A nanobody against an AMED_5909 family protein

The surface covered by this nanobody was a mostly helical face of an AMED_5909 family protein from Actinokineospora, mixing aromatic and charged side chains and bordered by loops. Every gain, loss or lack of change described here is a computational estimate, as are the structures.

Target sequence, possibly a single domain: MTRRSKPTRSPESIRTLQQAHAYLEPRRPVDSAPAVERVAFFRESARIYAAVAETDRFHHHEALYWATREREHAQAAQAELDRGKGVARVARHA

Starting nanobody: QVQLQESGGGLVQAGGSLRLSCAASGTISSKNDSGWYRQAPGKQREWVAGISEIGLTHYADFVKGRFTISRDNAKNTVFLQMNSLKPEDTAVYYCNRFWYEGGKTITPWGKGTQVTVSS

Predicted structure:
């Protein structure tokens, strides 16, 4: 069922594709966020979408697309993080 | 507001091909995903294919191998090449775009284009 509500507070309660989108949308990092934070987000979002693919059977394939998409974004962010290690200029300021 | 316009549908015999286009007008984030969906009479709309902002493509099991999603960013257009069409592919086909803007999701939809595959 479509429910336009406040973001779900717990990943275990996310069972539909729409709920996953609503939970993840306000937590999505901006493009300029540190790569380590983007990796963590995209890995977690991939896990959430993968779980949803098994509980929201009507949206099974679309949820798998999202799981794969978030996994690929995690891999890209990880590659960015790895490239920056030798020349890392970690933003160190208050 | 962004508007999406599908085109390229029509009547085709089984085994034939069609190329669907989805042109976007208005300002759209360069970091957007796109998808194709279809809906036959009396059935729920179902996801067909998606292409991510980084070019990752994915397909529903029933269309994989016969359809190819692609995009032309310069023309702000997404395509669905449909080969080896079967009567069960008969449906209205819809495209969408998806992106984040200011922490919220923006998801415009097209009005759809009819694909009819005769046996």
């Amino acid at each position: 069922m479509t429910r336009r509500s406040k973001p779900t507070r717990s990943p275990e309660s996310i069972r539909t594709l729409q709920q996953a989108h609503a939970y993840l949308e306000p937590r999505r990092p901006v493009d300029s966020a540190p790569a380590v934070e983007r990796v963590a987000f995209f890995r977690e979002s991939a896990r959430i979408y993968a779980a949803v693919a098994e509980t929201d059977r009507f949206h099974h394939h679309e949820a798998l697309y999202w799981a794969t998409r978030e996994r690929e974004h995690a891999q890209a962010a990880q590659a960015e993080l790895d490239r920056g290690k030798g020349v890392a200029r970690v933003a160190r300021h208050a | 507001q962004v508007q999406l316009q599908e085109s390229g549908g029509g009547l085709v015999q089984a085994g034939g091909s069609l190329r669907l286009s989805c042109a976007a007008s208005g300002t759209i984030s360069s970091k957007n995903d796109s998808g194709w969906y279809r809906q036959a009479p009396g059935k729920q709309r179902e996801w067909v294919a998606g292409i991510s902002e980084i070019g990752l493509t994915h397909y529903a099991d029933f269309v994989k191998g016969r359809f190819t999603i692609s995009r032309d960013n310069a023309k702000n257009t997404v395509f669905l090449q449909m080969n080896s069409l079967k009567p069960e592919d008969t449906a209205v086909y819809y495209c969408n775009r998806f992106w984040y803007e200011g922490g919220k999701t923006i998801t415009p939809w097209g009005k759809g284009t009819q694909v009819t595959v005769s046996s």

Residues are numbered sequentially along each chain, without an antibody scheme. The nanobody's framework met target Phe58, His61, Glu62 and Tyr65, while CDR1 and CDR2 lay along the helix from Tyr65 to His73. CDR3 reached target Trp66, Glu25 and Arg28. Each round made a replacement in the working design, the best so far, and was compared with it.

1. Aspartate in place of Glu53, in CDR2, was predicted to improve binding. The glutamate had formed a salt bridge with target Arg69 and both hydrogen-bonded to and rested against His73. In this model aspartate kept only the hydrogen bond. The contacts did not explain the gain, though a shorter acid has less flexibility to lose on binding. Asp53 entered the working design.

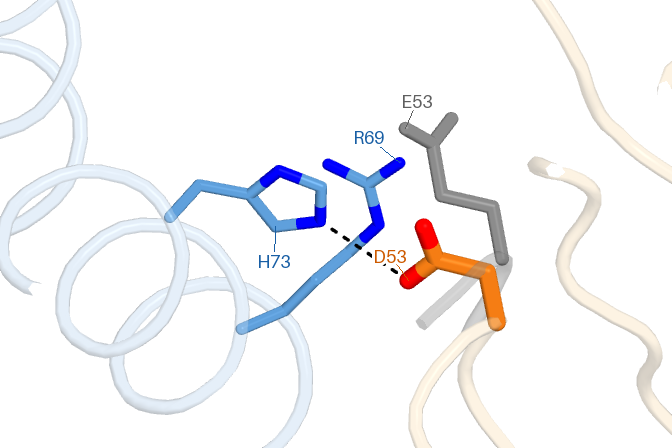
Aspartate in place of Glu53 near target Arg69 and His73, with the old side chain gray, the new one orange and target residues blue. Here and below, any dashes link polar atoms that lie close in one sampled model; the text goes by what most predictions agree on, which may be fewer bonds.

2. Glycine in place of Ser52, in CDR2, was expected to reduce affinity. Serine had lain against target Tyr65 and made a backbone hydrogen bond to it, whereas glycine hardly reached the ring. Small shifts in neighboring contacts did not compensate. Glycine may have loosened the loop, and Ser52 stayed.

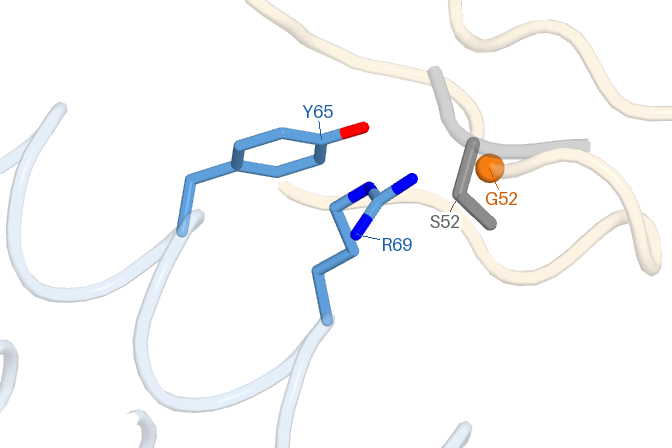
Glycine in place of Ser52, with target Tyr65 and Arg69.

3. With leucine in place of Asp33, in CDR1, binding was predicted to diminish sharply. The aspartate had hydrogen-bonded to target Tyr65 and lain against Arg69 in a salt bridge. Leucine can make neither polar interaction, which probably explains why the variant could not be placed reliably on the target. Asp33 was retained.

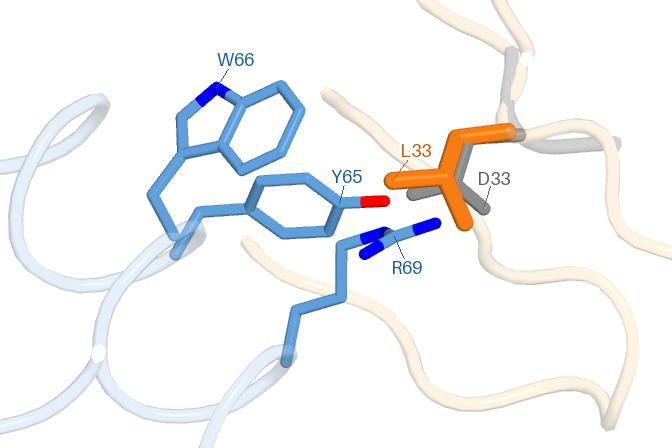
Leucine in place of Asp33, laid onto the earlier design's pose, with target Tyr65, Trp66 and Arg69.

4. Aspartate in place of Gly103, in CDR3, was predicted to impair binding severely. Glycine had only grazed target Glu25 and Val30, and the variant had no dependable binding mode. Such slight contacts explained little; the loop may have needed glycine's backbone freedom, or the acid may have repelled Glu25. Glycine stayed.

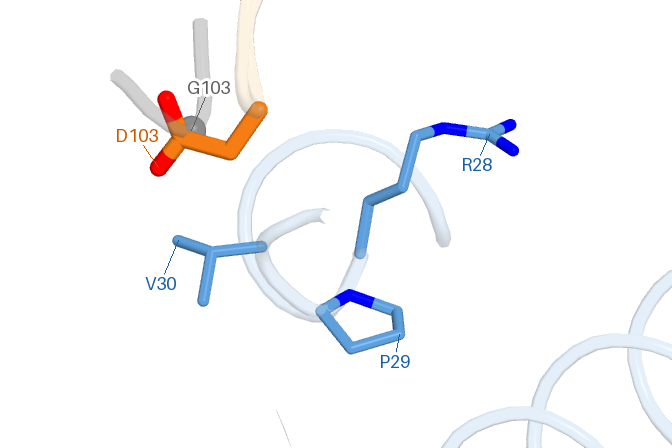
Aspartate in place of Gly103, with target Arg28, Pro29 and Val30.

5. Leucine in place of Gly50, at the start of CDR2, was expected to reduce affinity greatly. Glycine had made only glancing contact with target Tyr65, and with leucine no convincing complex emerged. The apparent gap may have been room that the tyrosine ring needed. Gly50 was kept.

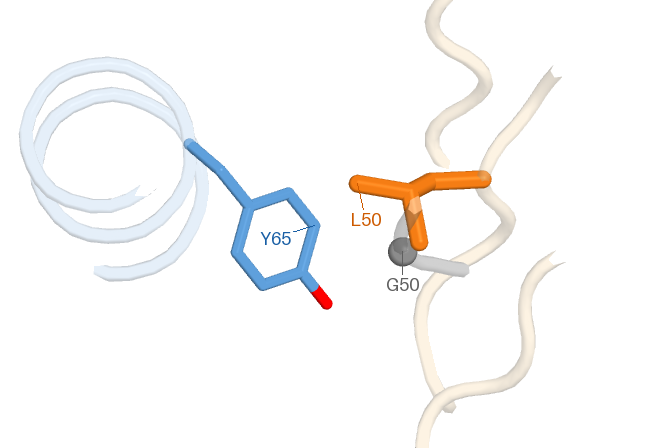
Leucine in place of Gly50, with target Tyr65.

6. Histidine in place of Asp53 was predicted to diminish binding greatly. The aspartate's hydrogen bond to target His73 gave way to a complex too uncertain to interpret. Both acids had been accommodated here, so negative charge near His73 and Arg69 probably mattered, though the ring's bulk could also have interfered. Asp53 remained.

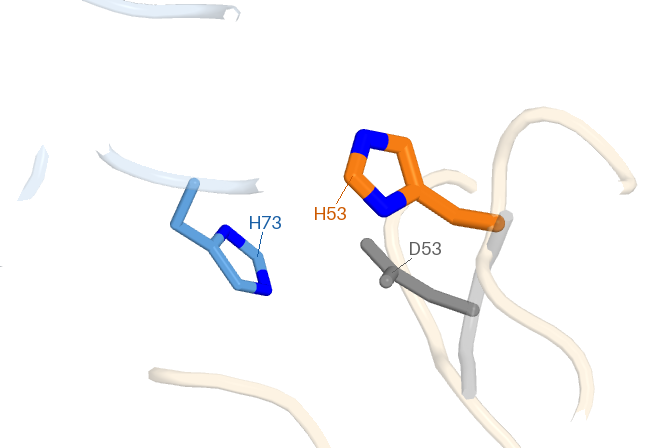
Histidine in place of Asp53, with target His73.

7. Arginine in place of Gly50 was predicted to impair binding heavily. Where glycine had just brushed target Tyr65, there was now a long, positive side chain, and no reliable docking was found. Crowding, as suspected with leucine, seemed the simplest reading, and the replacement was dropped.

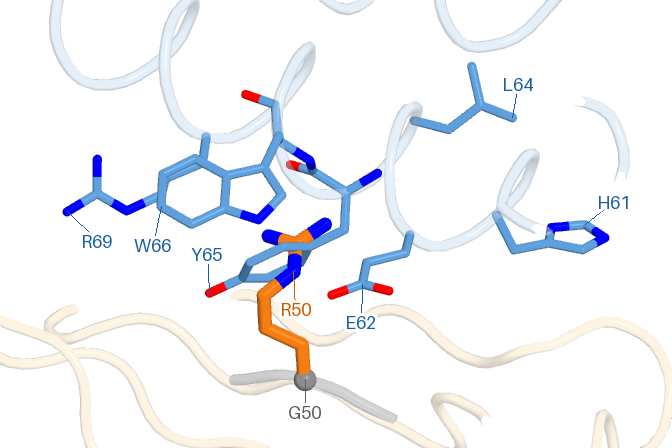
Arginine in place of Gly50, laid onto the earlier design's pose, with target His61, Glu62, Leu64, Tyr65, Trp66 and Arg69.

8. With tyrosine in place of Gly50, affinity was expected to fall steeply. Aromatic rings can stack, but exchanging glycine's faint contact with target Tyr65 for another ring left the nanobody without a credible position. Space again appeared to be the limit, and glycine stayed.

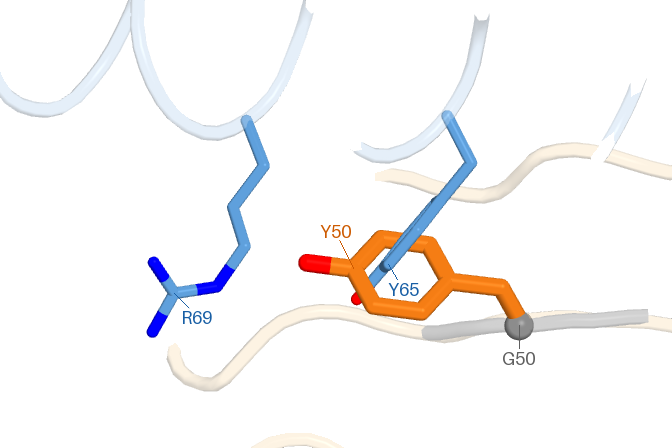
Tyrosine in place of Gly50, laid onto the earlier design's pose, with target Tyr65 and Arg69.

9. Tryptophan in place of Ser52 was predicted to impair binding severely. Serine had fitted against target Tyr65 with a backbone hydrogen bond, while the variant yielded no trustworthy complex. Together with the glycine result, this suggested a site suited to a small side chain. Ser52 was retained.

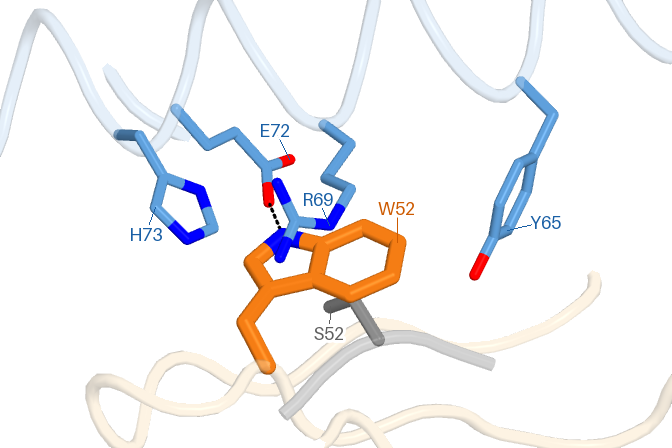
Tryptophan in place of Ser52, with target Tyr65, Arg69, Glu72 and His73.

10. Methionine in place of Phe98, in CDR3, was expected to reduce affinity. Both side chains rested against target Trp66, so the contacts alone did not distinguish them. A flat, rigid ring probably matched the indole better than a flexible chain did. Phe98 stayed.

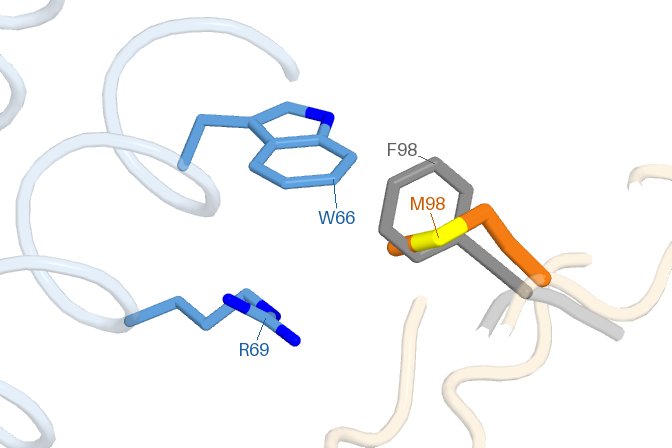
Methionine in place of Phe98, with target Trp66 and Arg69.

11. Valine in place of His58, in CDR2, was predicted to boost binding. Histidine had hydrogen-bonded to target His61 and leaned on both it and Tyr65. Valine instead sat against Tyr65 and Thr68, while nanobody Ala60 gained contact with target His61 and nanobody Asp61 made a backbone hydrogen bond to it. The compact hydrophobic group may have let the framework settle closer. Val58 was carried forward.

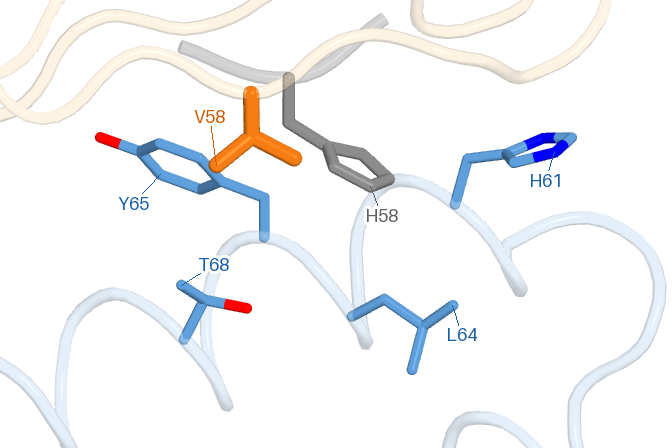
Valine in place of His58, with target His61, Leu64, Tyr65 and Thr68.

12. Glutamate in place of Val58 was predicted to diminish binding sharply. It still touched target Tyr65 but lost Thr68. Nanobody Leu56 also parted from target Glu72, and nanobody Ala60 from target His61. A longer, charged side chain apparently suited this patch poorly and disturbed its neighbors, so valine remained.

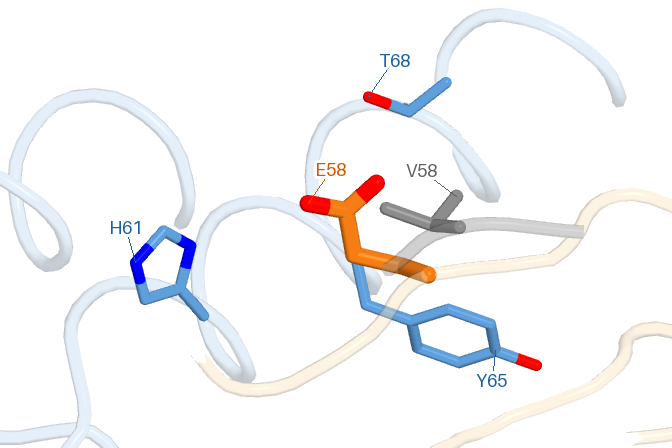
Glutamate in place of Val58, with target His61, Tyr65 and Thr68.

13. Aspartate in place of Tyr100, in CDR3, was expected to reduce affinity greatly. Tyrosine had lain along target Arg28 and hydrogen-bonded to it. Aspartate instead formed a salt bridge with target Arg69 and came close to the like-charged target Asp31, while nanobody Asp33 gained packing against Tyr65. Losing Arg28 and adding repulsion probably outweighed the new ion pair. Tyr100 was kept.

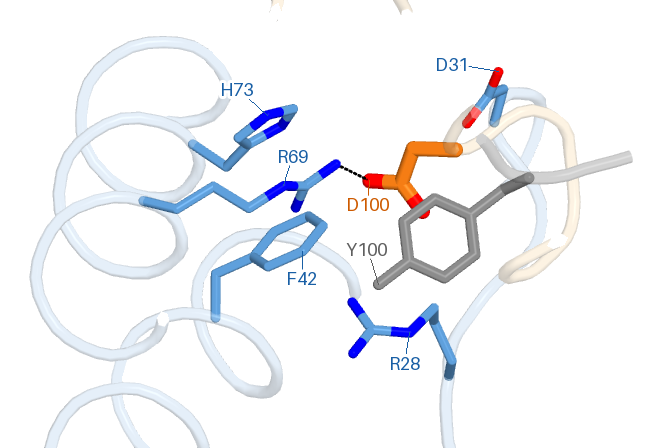
Aspartate in place of Tyr100, the old binder laid onto the new pose, with target Arg28, Asp31, Phe42, Arg69 and His73.

14. With tyrosine in place of Val58, binding was predicted to be strongly impaired. The ring kept contact with target Tyr65 but traded Thr68 for Leu64, and nanobody Ile51 lost its backbone hydrogen bond to Tyr65. The extra bulk seemed to shift CDR2 out of position. Val58 stayed.

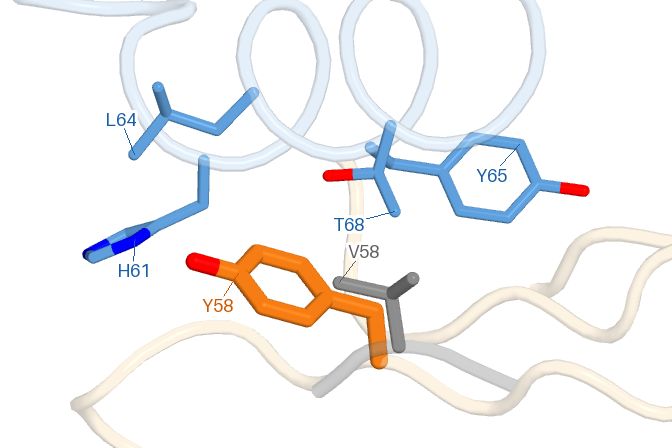
Tyrosine in place of Val58, with target His61, Leu64, Tyr65 and Thr68.

15. Proline in place of Gly50 was predicted to diminish binding drastically. Glycine had skimmed target Tyr65, and this variant too could not be docked with confidence. Proline may have distorted the strand, but added bulk was what all the replacements here shared. Gly50 remained.

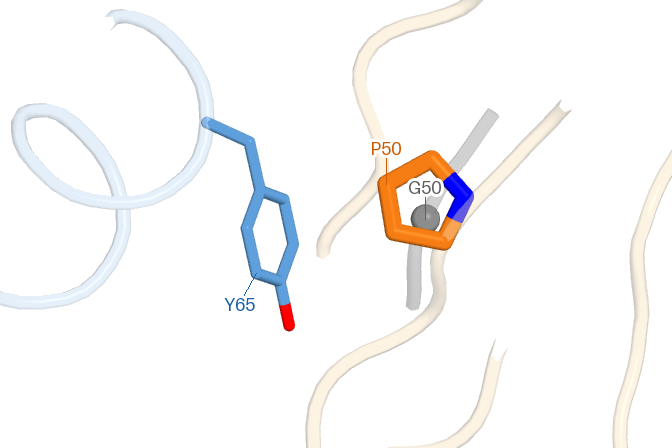
Proline in place of Gly50, with target Tyr65.

16. Aspartate in place of Thr105, in CDR3, was expected to enhance affinity. Threonine had made a backbone hydrogen bond to target Glu25, whereas aspartate had no persistent target contact. The interface therefore offered no explanation, although an effect on the loop's shape was possible. Asp105 joined the working design.

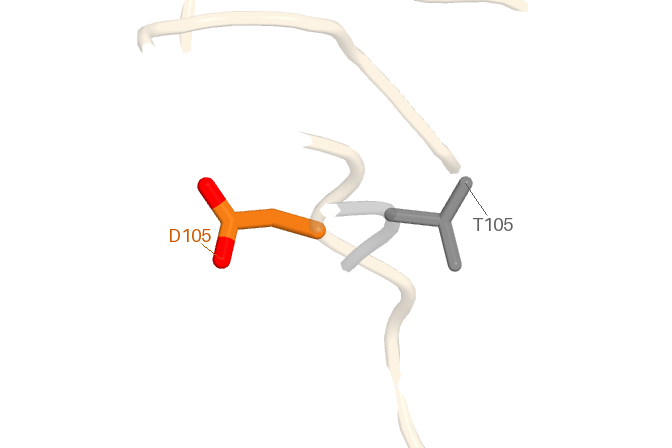
Aspartate in place of Thr105, the old binder laid onto the new pose, with no target residue close enough to be drawn.

17. Histidine in place of Phe98 was predicted to impair binding greatly. It still lay against target Trp66. Nanobody Asp105 gained a backbone hydrogen bond to target Glu25, and nanobody Phe62 lost contact with target His61. Alongside methionine, this suggested that Trp66 preferred a partner both aromatic and nonpolar. Phenylalanine was retained.

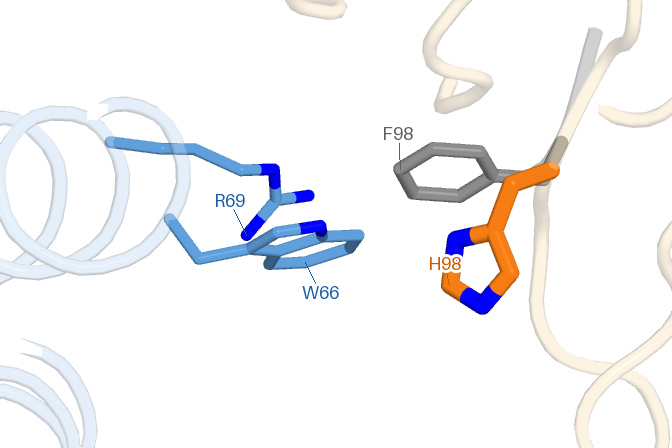
Histidine in place of Phe98, with target Trp66 and Arg69.

18. Asparagine in place of Tyr100 was expected to reduce affinity. Tyrosine's packing and hydrogen bond with target Arg28 disappeared, and asparagine found no lasting partner. Like aspartate, it was probably too short for that role, and its neutrality may explain the smaller penalty. Tyr100 stayed.

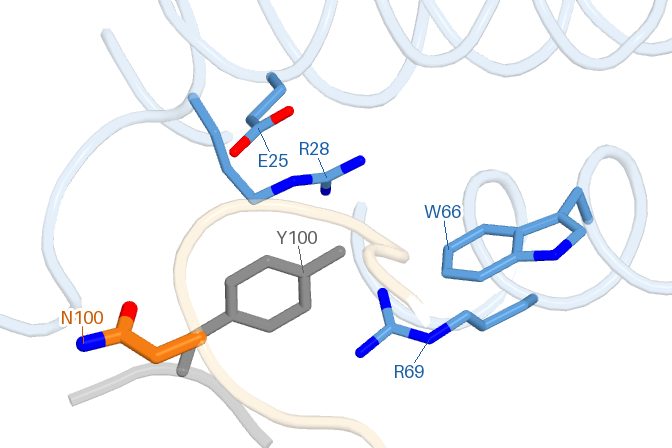
Asparagine in place of Tyr100, with target Glu25, Arg28, Trp66 and Arg69.

The best design overall carried Asp53, Val58 and Asp105, and was predicted to bind far better than the starting nanobody. In its confidently modelled interface, Asp53 reached target Arg69 as well as His73, and nanobody Lys31 formed a salt bridge with target Asp31.

Final nanobody: QVQLQESGGGLVQAGGSLRLSCAASGTISSKNDSGWYRQAPGKQREWVAGISDIGLTVYADFVKGRFTISRDNAKNTVFLQMNSLKPEDTAVYYCNRFWYEGGKDITPWGKGTQVTVSS

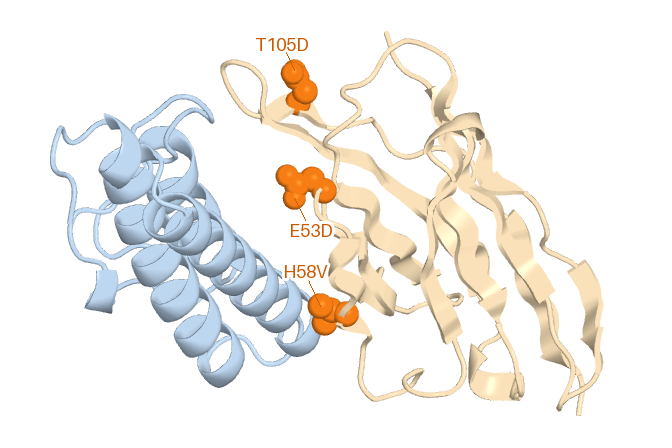
The whole final complex, with the target pale blue, the binder pale orange and side chains that differ from the start as orange spheres.

The predictions favored a close fit around target Tyr65, with glycine at nanobody position 50, a small serine at 52 and a compact hydrophobic valine at 58. They favored aspartates at 33 and 53, facing target Arg69 and His73, along with phenylalanine at 98 against Trp66 and tyrosine at 100 against Arg28. In CDR3 they also preferred glycine at 103 and, for unclear reasons, aspartate at 105. Nanobody Tyr37, Gln44, Trp47, Ile54 and Leu56 contributed contacts but were never varied. The changes to avoid, by these predictions, were added bulk at 50 or 52, an acid or a large ring at 58, loss of the acid at 33 or 53, and flexible or polar substitutes for the aromatic residues at 98 and 100.